# Shaping a minibinder against CyaY

The target is the bacterial iron-sulfur cluster assembly protein CyaY.

Target sequence: MMWPLAKVKFMSEAQFHEQVDDLFLQVEEILDEAESDIDYVNTSGLLTISCENASQIILSRQPPLSQVWLACLAGGLHFEQQQGSWRLTTDKSQTLGQCLAQALQAQAQERFDCSALDVLPA

Starting binder sequence: NRRRSREEEARLIERFKRAPREYAEGRISAEENERRHKELVAEARRQGFSPAEIIEIMAEGFLEYLEEQ

Computed backbone of the complex, before any changes:
Amino acid sequence: MMWPLAKVKFMSEAQFHEQVDDLFLQVEEILDEAESDIDYVNTSGLLTISCENASQIILSRQPPLSQVWLACLAGGLHFEQQQGSWRLTTDKSQTLGQCLAQALQAQAQERFDCSALDVLPA
Amino acid sequence: NRRRSREEEARLIERFKRAPREYAEGRISAEENERRHKELVAEARRQGFSPAEIIEIMAEGFLEYLEEQ
Repeated sequence: MMWPLAKVKFMSEAQFHEQVDDLFLQVEEILDEAESDIDYVNTSGLLTISCENASQIILSRQPPLSQVWLACLAGGLHFEQQQGSWRLTTDKSQTLGQCLAQALQAQAQERFDCSALDVLPA
Repeated sequence: NRRRSREEEARLIERFKRAPREYAEGRISAEENERRHKELVAEARRQGFSPAEIIEIMAEGFLEYLEEQ
């Protein structure tokens, strides 16, 4: 079976990492527009967001599950791809963008529009 | 001397690593995994860890799980 041909492909770990790399870049672009003093560090599979009050929000890629995990004061939230977006595993009506915006509101006291995170690239 | 706090931190990191392993193995549901994370956060608060410390402990557990895969 020749895998480079234009046929239906199984999502690989490499494809997962590429999609998460794109997601983390979008998050960084959103945070670059912050009015408050927010810093972030992207290393070791984590995107660590440090709010002005030293509170943190952390995104972690989880390749074995094809998931992204969000650590915030609300707890550990887990997201999987469904219907073109990253959706909360315990409530498919909630997206990663919605949950991240809620965490930023609670911990950074700033409103963000994170809706760009809810559209996976074609 | 922070010896006791470091031992408590290490135990919490291990628990934050173990729950996602059980979830990934299909032993617990996504809802049960999230309930366990909430309970672990609440327990860490009762032990006197600050919010910043709890988030770092949770993230360390996530990272250790990832490194084992």

Every structure and change in binding described here is computed, not measured.

## Helices 2 and 3 against the target's sheet

Trial 1 takes the starting binder as the template, or running best, and puts leucine in place of Ala30, valine in place of Glu31 and aspartate in place of Ala59. The first two lie by the target's Thr90, and Ala59 rests on its Ile58. Predicted affinity decreases sharply, and no reliable pose emerges. A charge against hydrophobic Ile58 may be costly, though no edit is isolated.

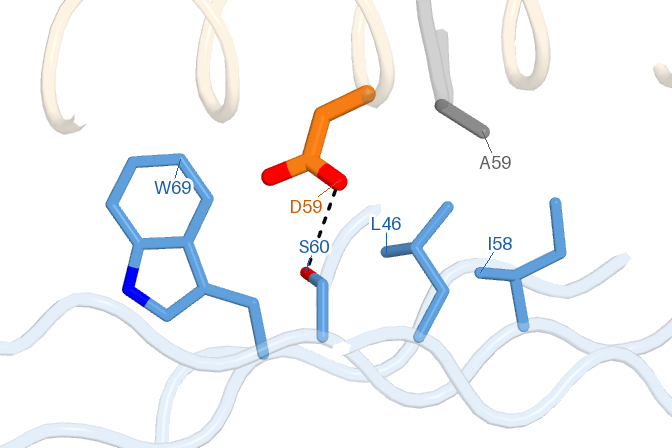
Aspartate (orange) in place of Ala59 (gray), with the target's Leu46, Ile58, Ser60 and Trp69 in blue. Each close-up shows one of several predicted models, with close polar atoms joined by dashes; a bond that most other predictions lack is treated as absent in the text.

Trial 2 puts serine in place of Arg45, tyrosine in place of Phe62 and lysine in place of Gln69. Arg45 grazes the target's Leu73, Phe62 lies against its Ser60 and Trp69, and Gln69 meets its Pro64. The set is expected to hurt greatly. The binder cannot be placed with confidence, so contacts offer no explanation.

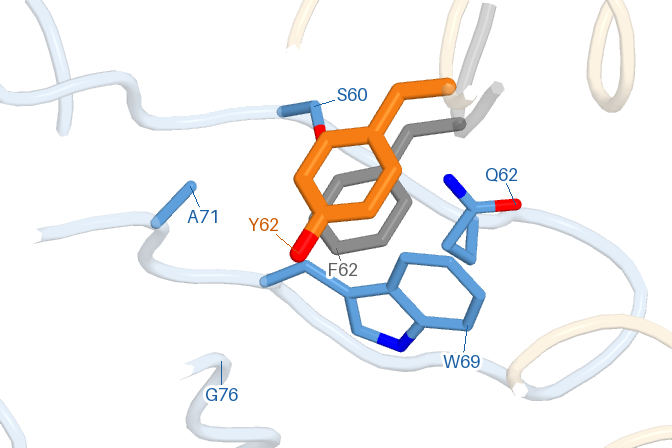
Tyrosine in place of Phe62, with the target's Ser60, Trp69 and Ala71.

Trial 3 puts serine in place of Asn33, glutamine in place of His37, leucine in place of Ile55 and tryptophan in place of Tyr65. On the target, the old residues respectively hydrogen-bond to His78, touch Gly76, sit among Gln56, Ile58, Ala71 and Cys72, and rest on Trp69. The variant ranks far better and becomes the template. Ser33 and Gln37 keep their predecessors' contacts, Leu55 adds the target's Leu73, and Trp65 moves to its Pro64 and Leu65. The binder's Tyr23 and Ala24 now reach Trp69. Broader nonpolar contact may explain the gain, but no single edit can be credited.

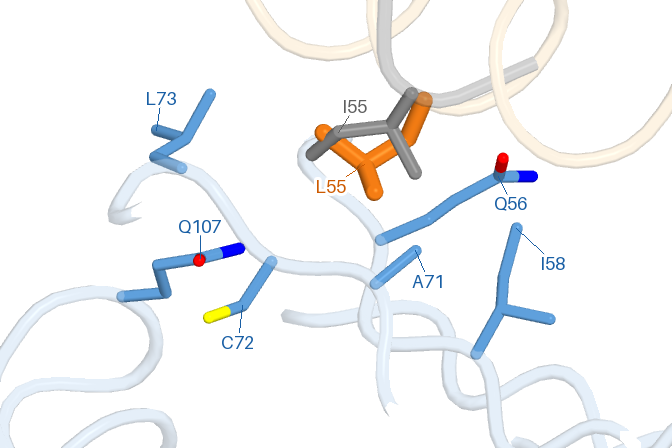
Leucine in place of Ile55, with the target's Gln56, Ile58, Ala71, Cys72 and Leu73.

## The loops around the target's Thr89 and Ser44

Trial 4 tries serine in place of Ala30, which skims the target's His78, Thr89 and Thr90. Predicted affinity is essentially unchanged, and the template stays. Ser30 hydrogen-bonds to Thr89, perhaps only repaying the cost of taking its hydroxyl out of water.

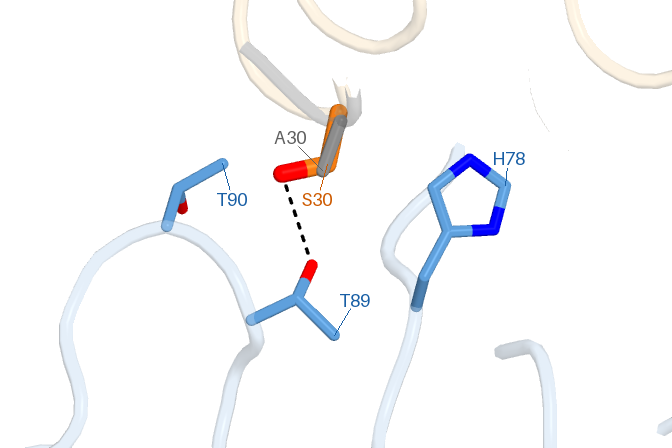
Serine in place of Ala30, with the target's His78, Thr89 and Thr90.

Trial 5 combines valine in place of that same Ala30, aspartate in place of Glu56 and lysine in place of Leu66. Glu56 brushes the target's Gln56, while Leu66 lies on its Gln62 and Pro64. This is predicted to impair binding severely. Val30 presses against the target's His78, Thr89 and Thr90, and Lys66 bonds to the backbone of its Ser44, but the binder's Ser33 loses its bond to His78. Crowding there, or losing leucine's nonpolar contacts, could outweigh the additions.

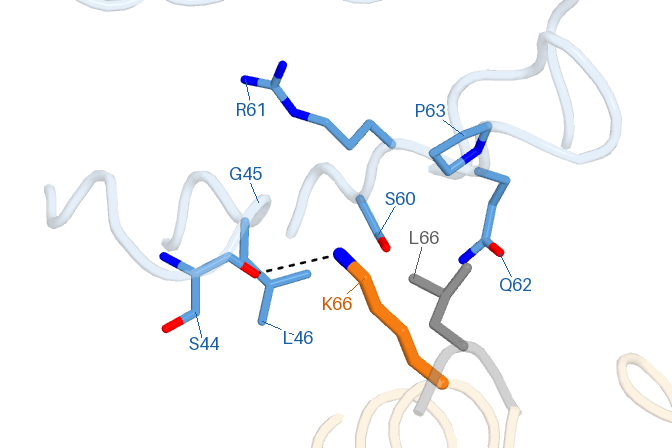
Lysine in place of Leu66, with the target's Ser44, Gly45 and Gln62.

Trial 6 puts glycine in place of Ala24, isoleucine in place of Phe62, histidine in place of Leu63 and methionine in place of Leu66. Ala24 touches the target's Leu65 and Trp69, Phe62 its Ser60, Trp69 and Ala71, Leu63 its Leu46, and Leu66 its Gln62 and Pro64. The variant ranks about level and is not kept. The first three positions loosen or lose their contacts, while Met66 finds the target's Gly45. New contacts with its Gly75 and Ala54 may compensate.

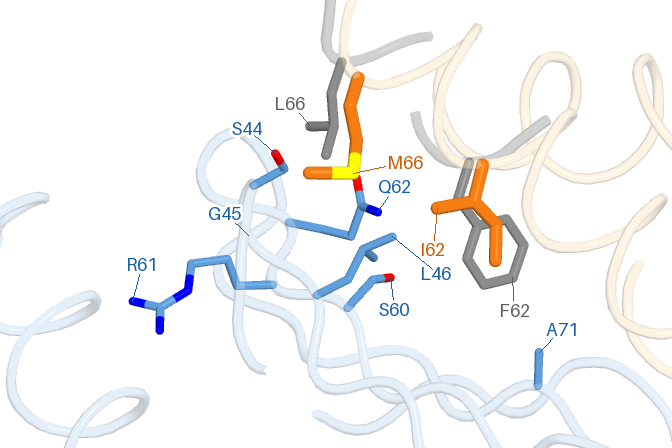
Methionine in place of Leu66 and isoleucine in place of Phe62, with the target's Gly45, Leu46, Ser60 and Ala71.

## The strands bearing the target's Gln67, His78 and Ile58

Trial 7 places glutamate in place of Tyr23, which lies against the target's Leu65, Gln67, Trp69 and His78 and hydrogen-bonds to Gln67. Predicted affinity decreases steeply, leaving no dependable pose. A shorter, charged side chain probably cannot replace the ring's broad contact.

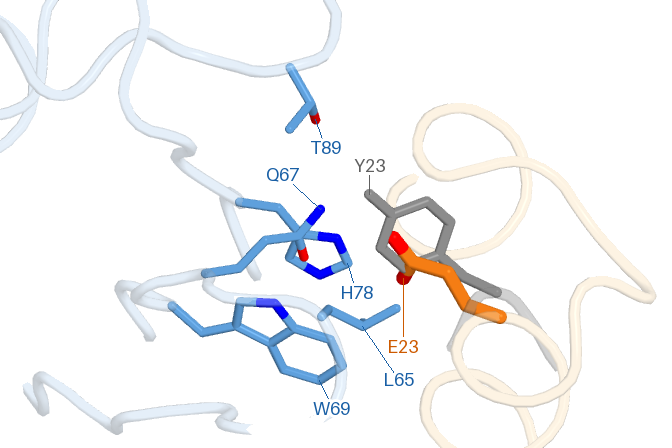
Glutamate in place of Tyr23, with the target's Leu65, Gln67, Trp69 and His78.

Trial 8 puts aspartate in place of Glu31, isoleucine in place of Ser33, proline in place of Glu34 and tyrosine in place of Ala59. Glu31 touches the target's Thr90, Ser33 bonds to its His78, Glu34 meets its Leu77 and bonds to Thr90, and Ala59 faces its Ile58. The design ranks far worse, and its placement is uncertain. Proline may disrupt helix 2, and tyrosine may not fit where alanine does.

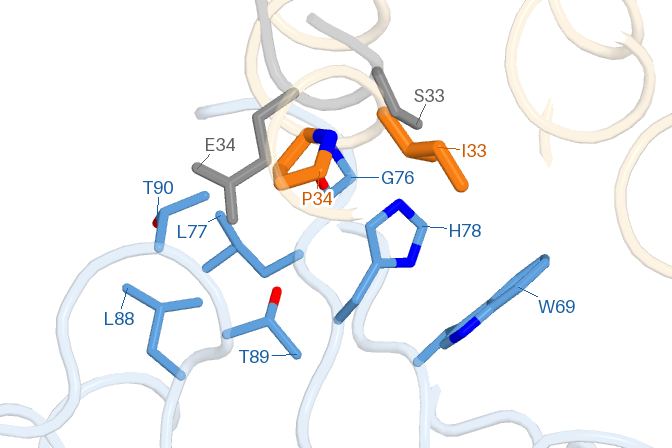
Proline in place of Glu34 and isoleucine in place of Ser33, overlaid on the template's pose, with the target's Leu77, His78 and Thr90.

Trial 9 puts phenylalanine in place of both Tyr23 and Leu55, glycine in place of Ala59 and tyrosine in place of Phe62. Tyr23 bonds to the target's Gln67, Leu55 and Ala59 share its Ile58, and Phe62 covers its Ser60, Trp69 and Ala71. These edits are predicted to diminish binding greatly, and no trustworthy pose results. The missing hydroxyl at position 23, added bulk at 55 or 62, and a helix-loosening glycine are all possible causes.

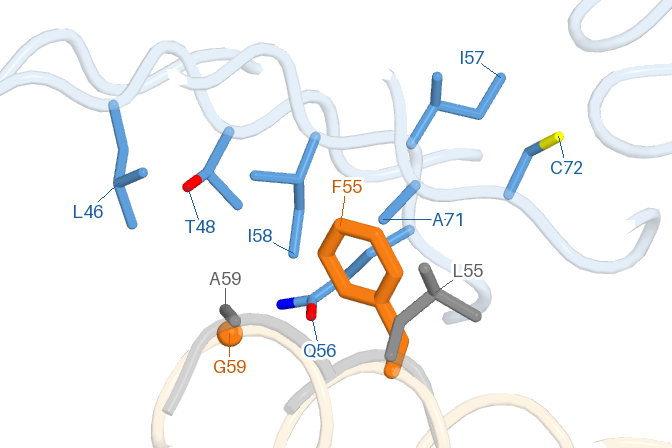
Phenylalanine in place of Leu55 and glycine in place of Ala59, overlaid on the template's pose, with the target's Gln56, Ile58 and Ala71.

Trial 10 tries methionine in place of Ala24, which sits against the target's Leu65 and Trp69. The edit is expected to hurt. Met24 touches the target's Gln62 and Leu65, but binder positions 20, 23 and 24 all come off Trp69. The longer side chain may push helix 1 out of position.

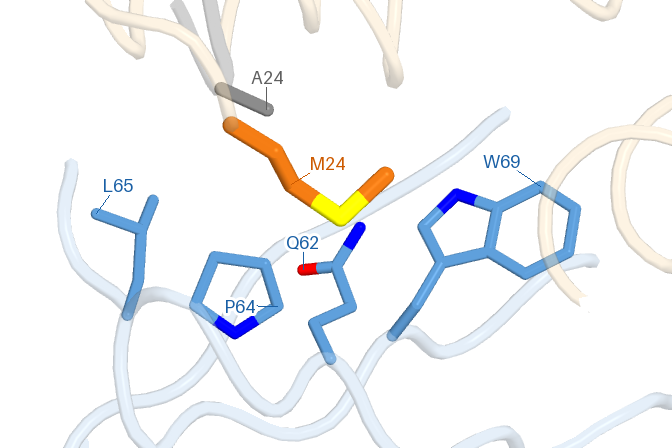
Methionine in place of Ala24, with the target's Gln62, Leu65 and Trp69.

## Around the target's Ser60 and Thr90

Trial 11 puts serine in place of Ala30, glutamate in place of Pro51 and asparagine in place of Phe62. Ala30 skims the target's Thr89 loop, Pro51 touches its Ser55 and Leu73, and Phe62 its Ser60, Trp69 and Ala71. Predicted affinity increases, and this becomes the template. Ser30 bonds to Thr89, Glu51 keeps Leu73, and Asn62 bonds to Ser60 while still touching Trp69. That tryptophan trades its helix 1 contacts for the binder's Met58 and a hydrogen bond with its Gln37. Since Ser30 alone makes little difference in trial 4, the other edits probably contribute, perhaps through this polar network.

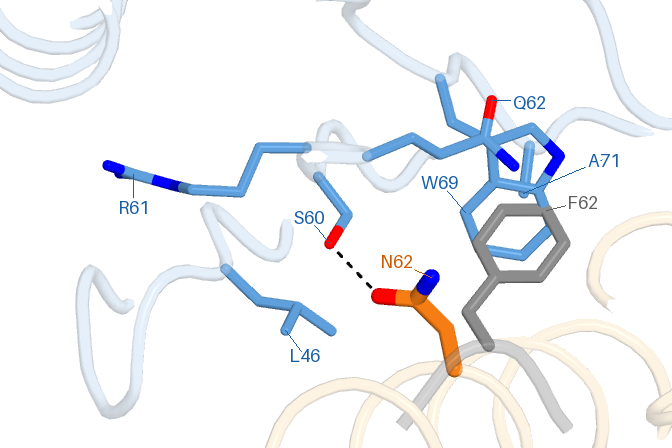
Asparagine in place of Phe62, with the target's Ser60, Gln62 and Trp69.

Trial 12 puts glutamine in place of Glu34, glutamate in place of Lys38 and threonine in place of Gln69. Glu34 touches the target's Leu77 and bonds to its Thr90, Lys38 grazes its Ala74 and Gly75, and Gln69 just reaches its Pro64. The combination is predicted to impair binding heavily. Gln34 still touches Thr90 but loses the bond and Leu77, and the other two make no lasting contact. The weaker hold at position 34 is a plausible cause, though altered charge may also matter.

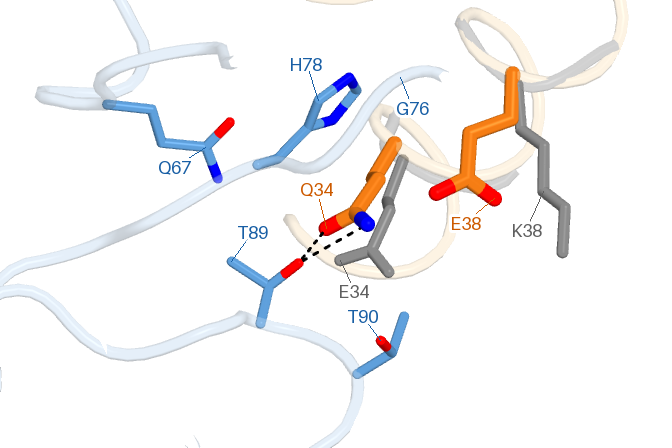
Glutamine in place of Glu34 and glutamate in place of Lys38, with the template overlaid on the new pose beside the target's Gly76, His78 and Thr90.

Trial 13 tries methionine in place of Asn62, which bonds to the target's Ser60 and touches its Trp69. It ranks worse. Met62 spreads over the target's Ile58, Ser60, Trp69 and Ala71, and helix 1 regains Trp69, yet the Ser60 bond disappears, as do the bonds from the binder's Gln37 to Trp69 and His78. These hydrogen bonds seem worth more than the extra packing.

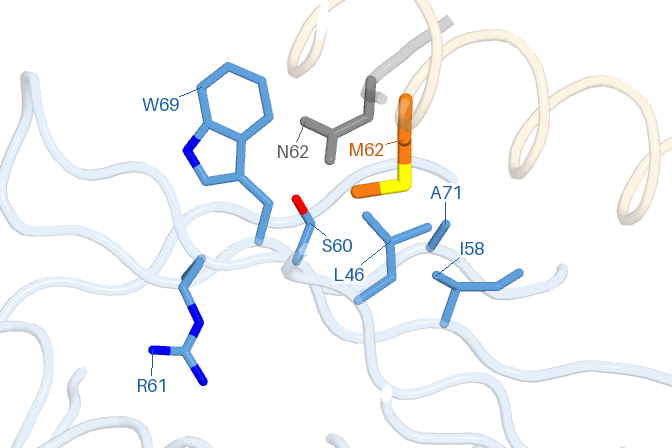
Methionine in place of Asn62, with the target's Ile58, Ser60, Trp69 and Ala71.

## Helix 1 beside the target's Leu65 and Trp69

Trial 14 puts tyrosine in place of Pro20, serine in place of Tyr23, isoleucine in place of Glu31 and phenylalanine in place of Leu55. Pro20's backbone bonds to the target's Gln62, Tyr23 engages its Leu65, Gln67 and His78, Glu31 meets its Thr90, and Leu55 fills the patch around its Ile58 and Ala71. Predicted affinity decreases drastically, with no credible pose. Losing Tyr23 may be enough, given trial 7, but the effects cannot be separated.

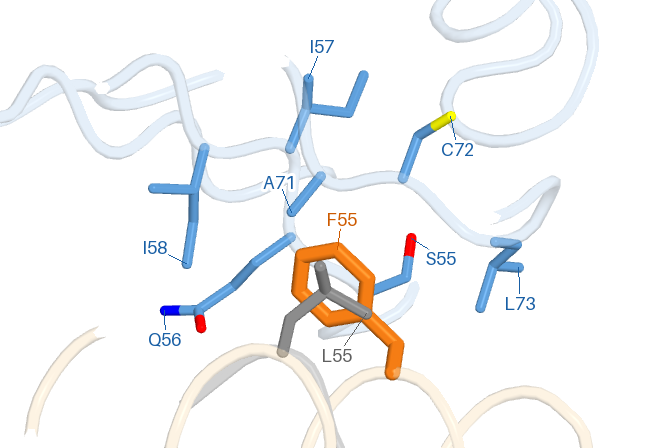
Phenylalanine in place of Leu55, with the target's Gln56, Ile58, Ala71 and Leu73.

Trial 15 tries asparagine in place of Tyr23, the partner of the target's Leu65, Gln67 and His78. This is expected to hurt badly. Asn23 scarcely reaches those residues and makes no bond to Gln67, suggesting that polarity is of little use here without tyrosine's length and ring.

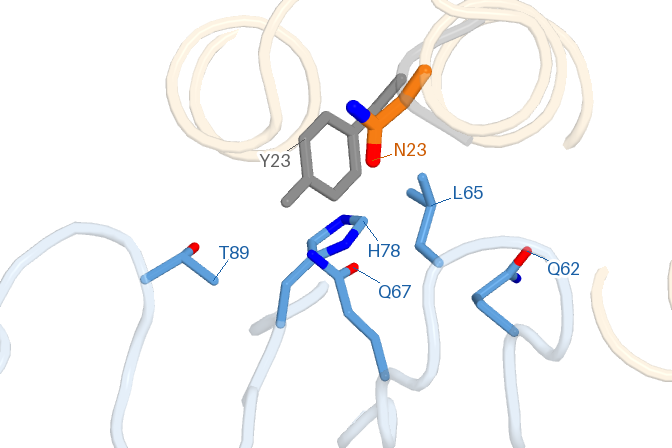
Asparagine in place of Tyr23, with the target's Leu65, Gln67 and His78.

Trial 16 tries histidine in place of Pro20, whose backbone bonds to the target's Gln62. The edit is predicted to improve binding and is kept. His20 gives up that bond and lies against the target's Trp69. Its ring likely helps by restoring contact between helix 1 and Trp69 while the binder's Gln37 and Asn62 keep their hydrogen bonds. Tyrosine at this position comes with three other edits in trial 14, so whether other rings suit it remains open.

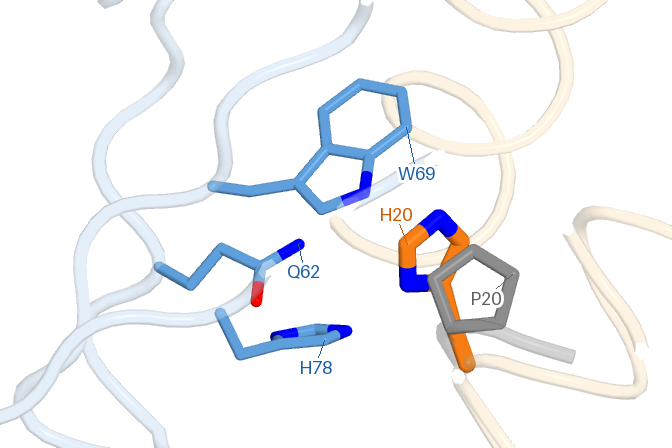
Histidine in place of Pro20, with the target's Gln62, Trp69 and His78.

## The whole interface

The best design carries the edits of trials 3, 11 and 16. It ranks far better than the start, and its interface is predicted with confidence.

Final binder sequence: NRRRSREEEARLIERFKRAHREYAEGRISSEESERRQKELVAEARRQGFSEAEILEIMAEGNLEWLEEQ

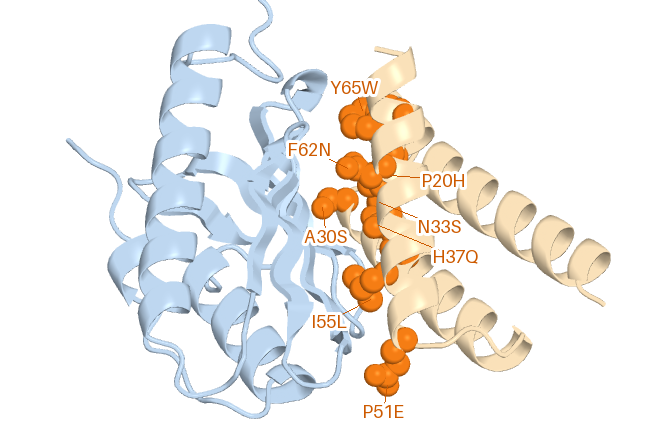
The final complex, with the target pale blue, the binder pale orange and side chains that differ from the start as orange spheres.

On helix 1, the predictions most clearly favor Tyr23, which spans the target's Leu65, Gln67 and His78. They also prefer histidine to proline at binder position 20, against the target's Trp69, and alanine to methionine at 24.

On helix 2 they favor polar side chains, with Glu34 bonding to the target's Thr90 and Gln37 to its Trp69 and His78, although neither is tested alone. Ser30 appears optional. On helix 3, asparagine is preferred to methionine at 62, where it bonds to the target's Ser60. Combined edits also support leucine at 55, on the target's Ile58 and Ala71 patch alongside the unedited Met58, and tryptophan at 65, over its Pro64 and Leu65.

The predictions argue against shortening the binder's Tyr23 or lengthening its Ala24. Less certainly, because the edits come in groups, they discourage phenylalanine at 55, tyrosine at 62, and replacing Glu31, Glu34 or Ala59. Overall, they favor a binder that hydrogen-bonds around the target's Trp69 and covers the nonpolar surfaces on either side.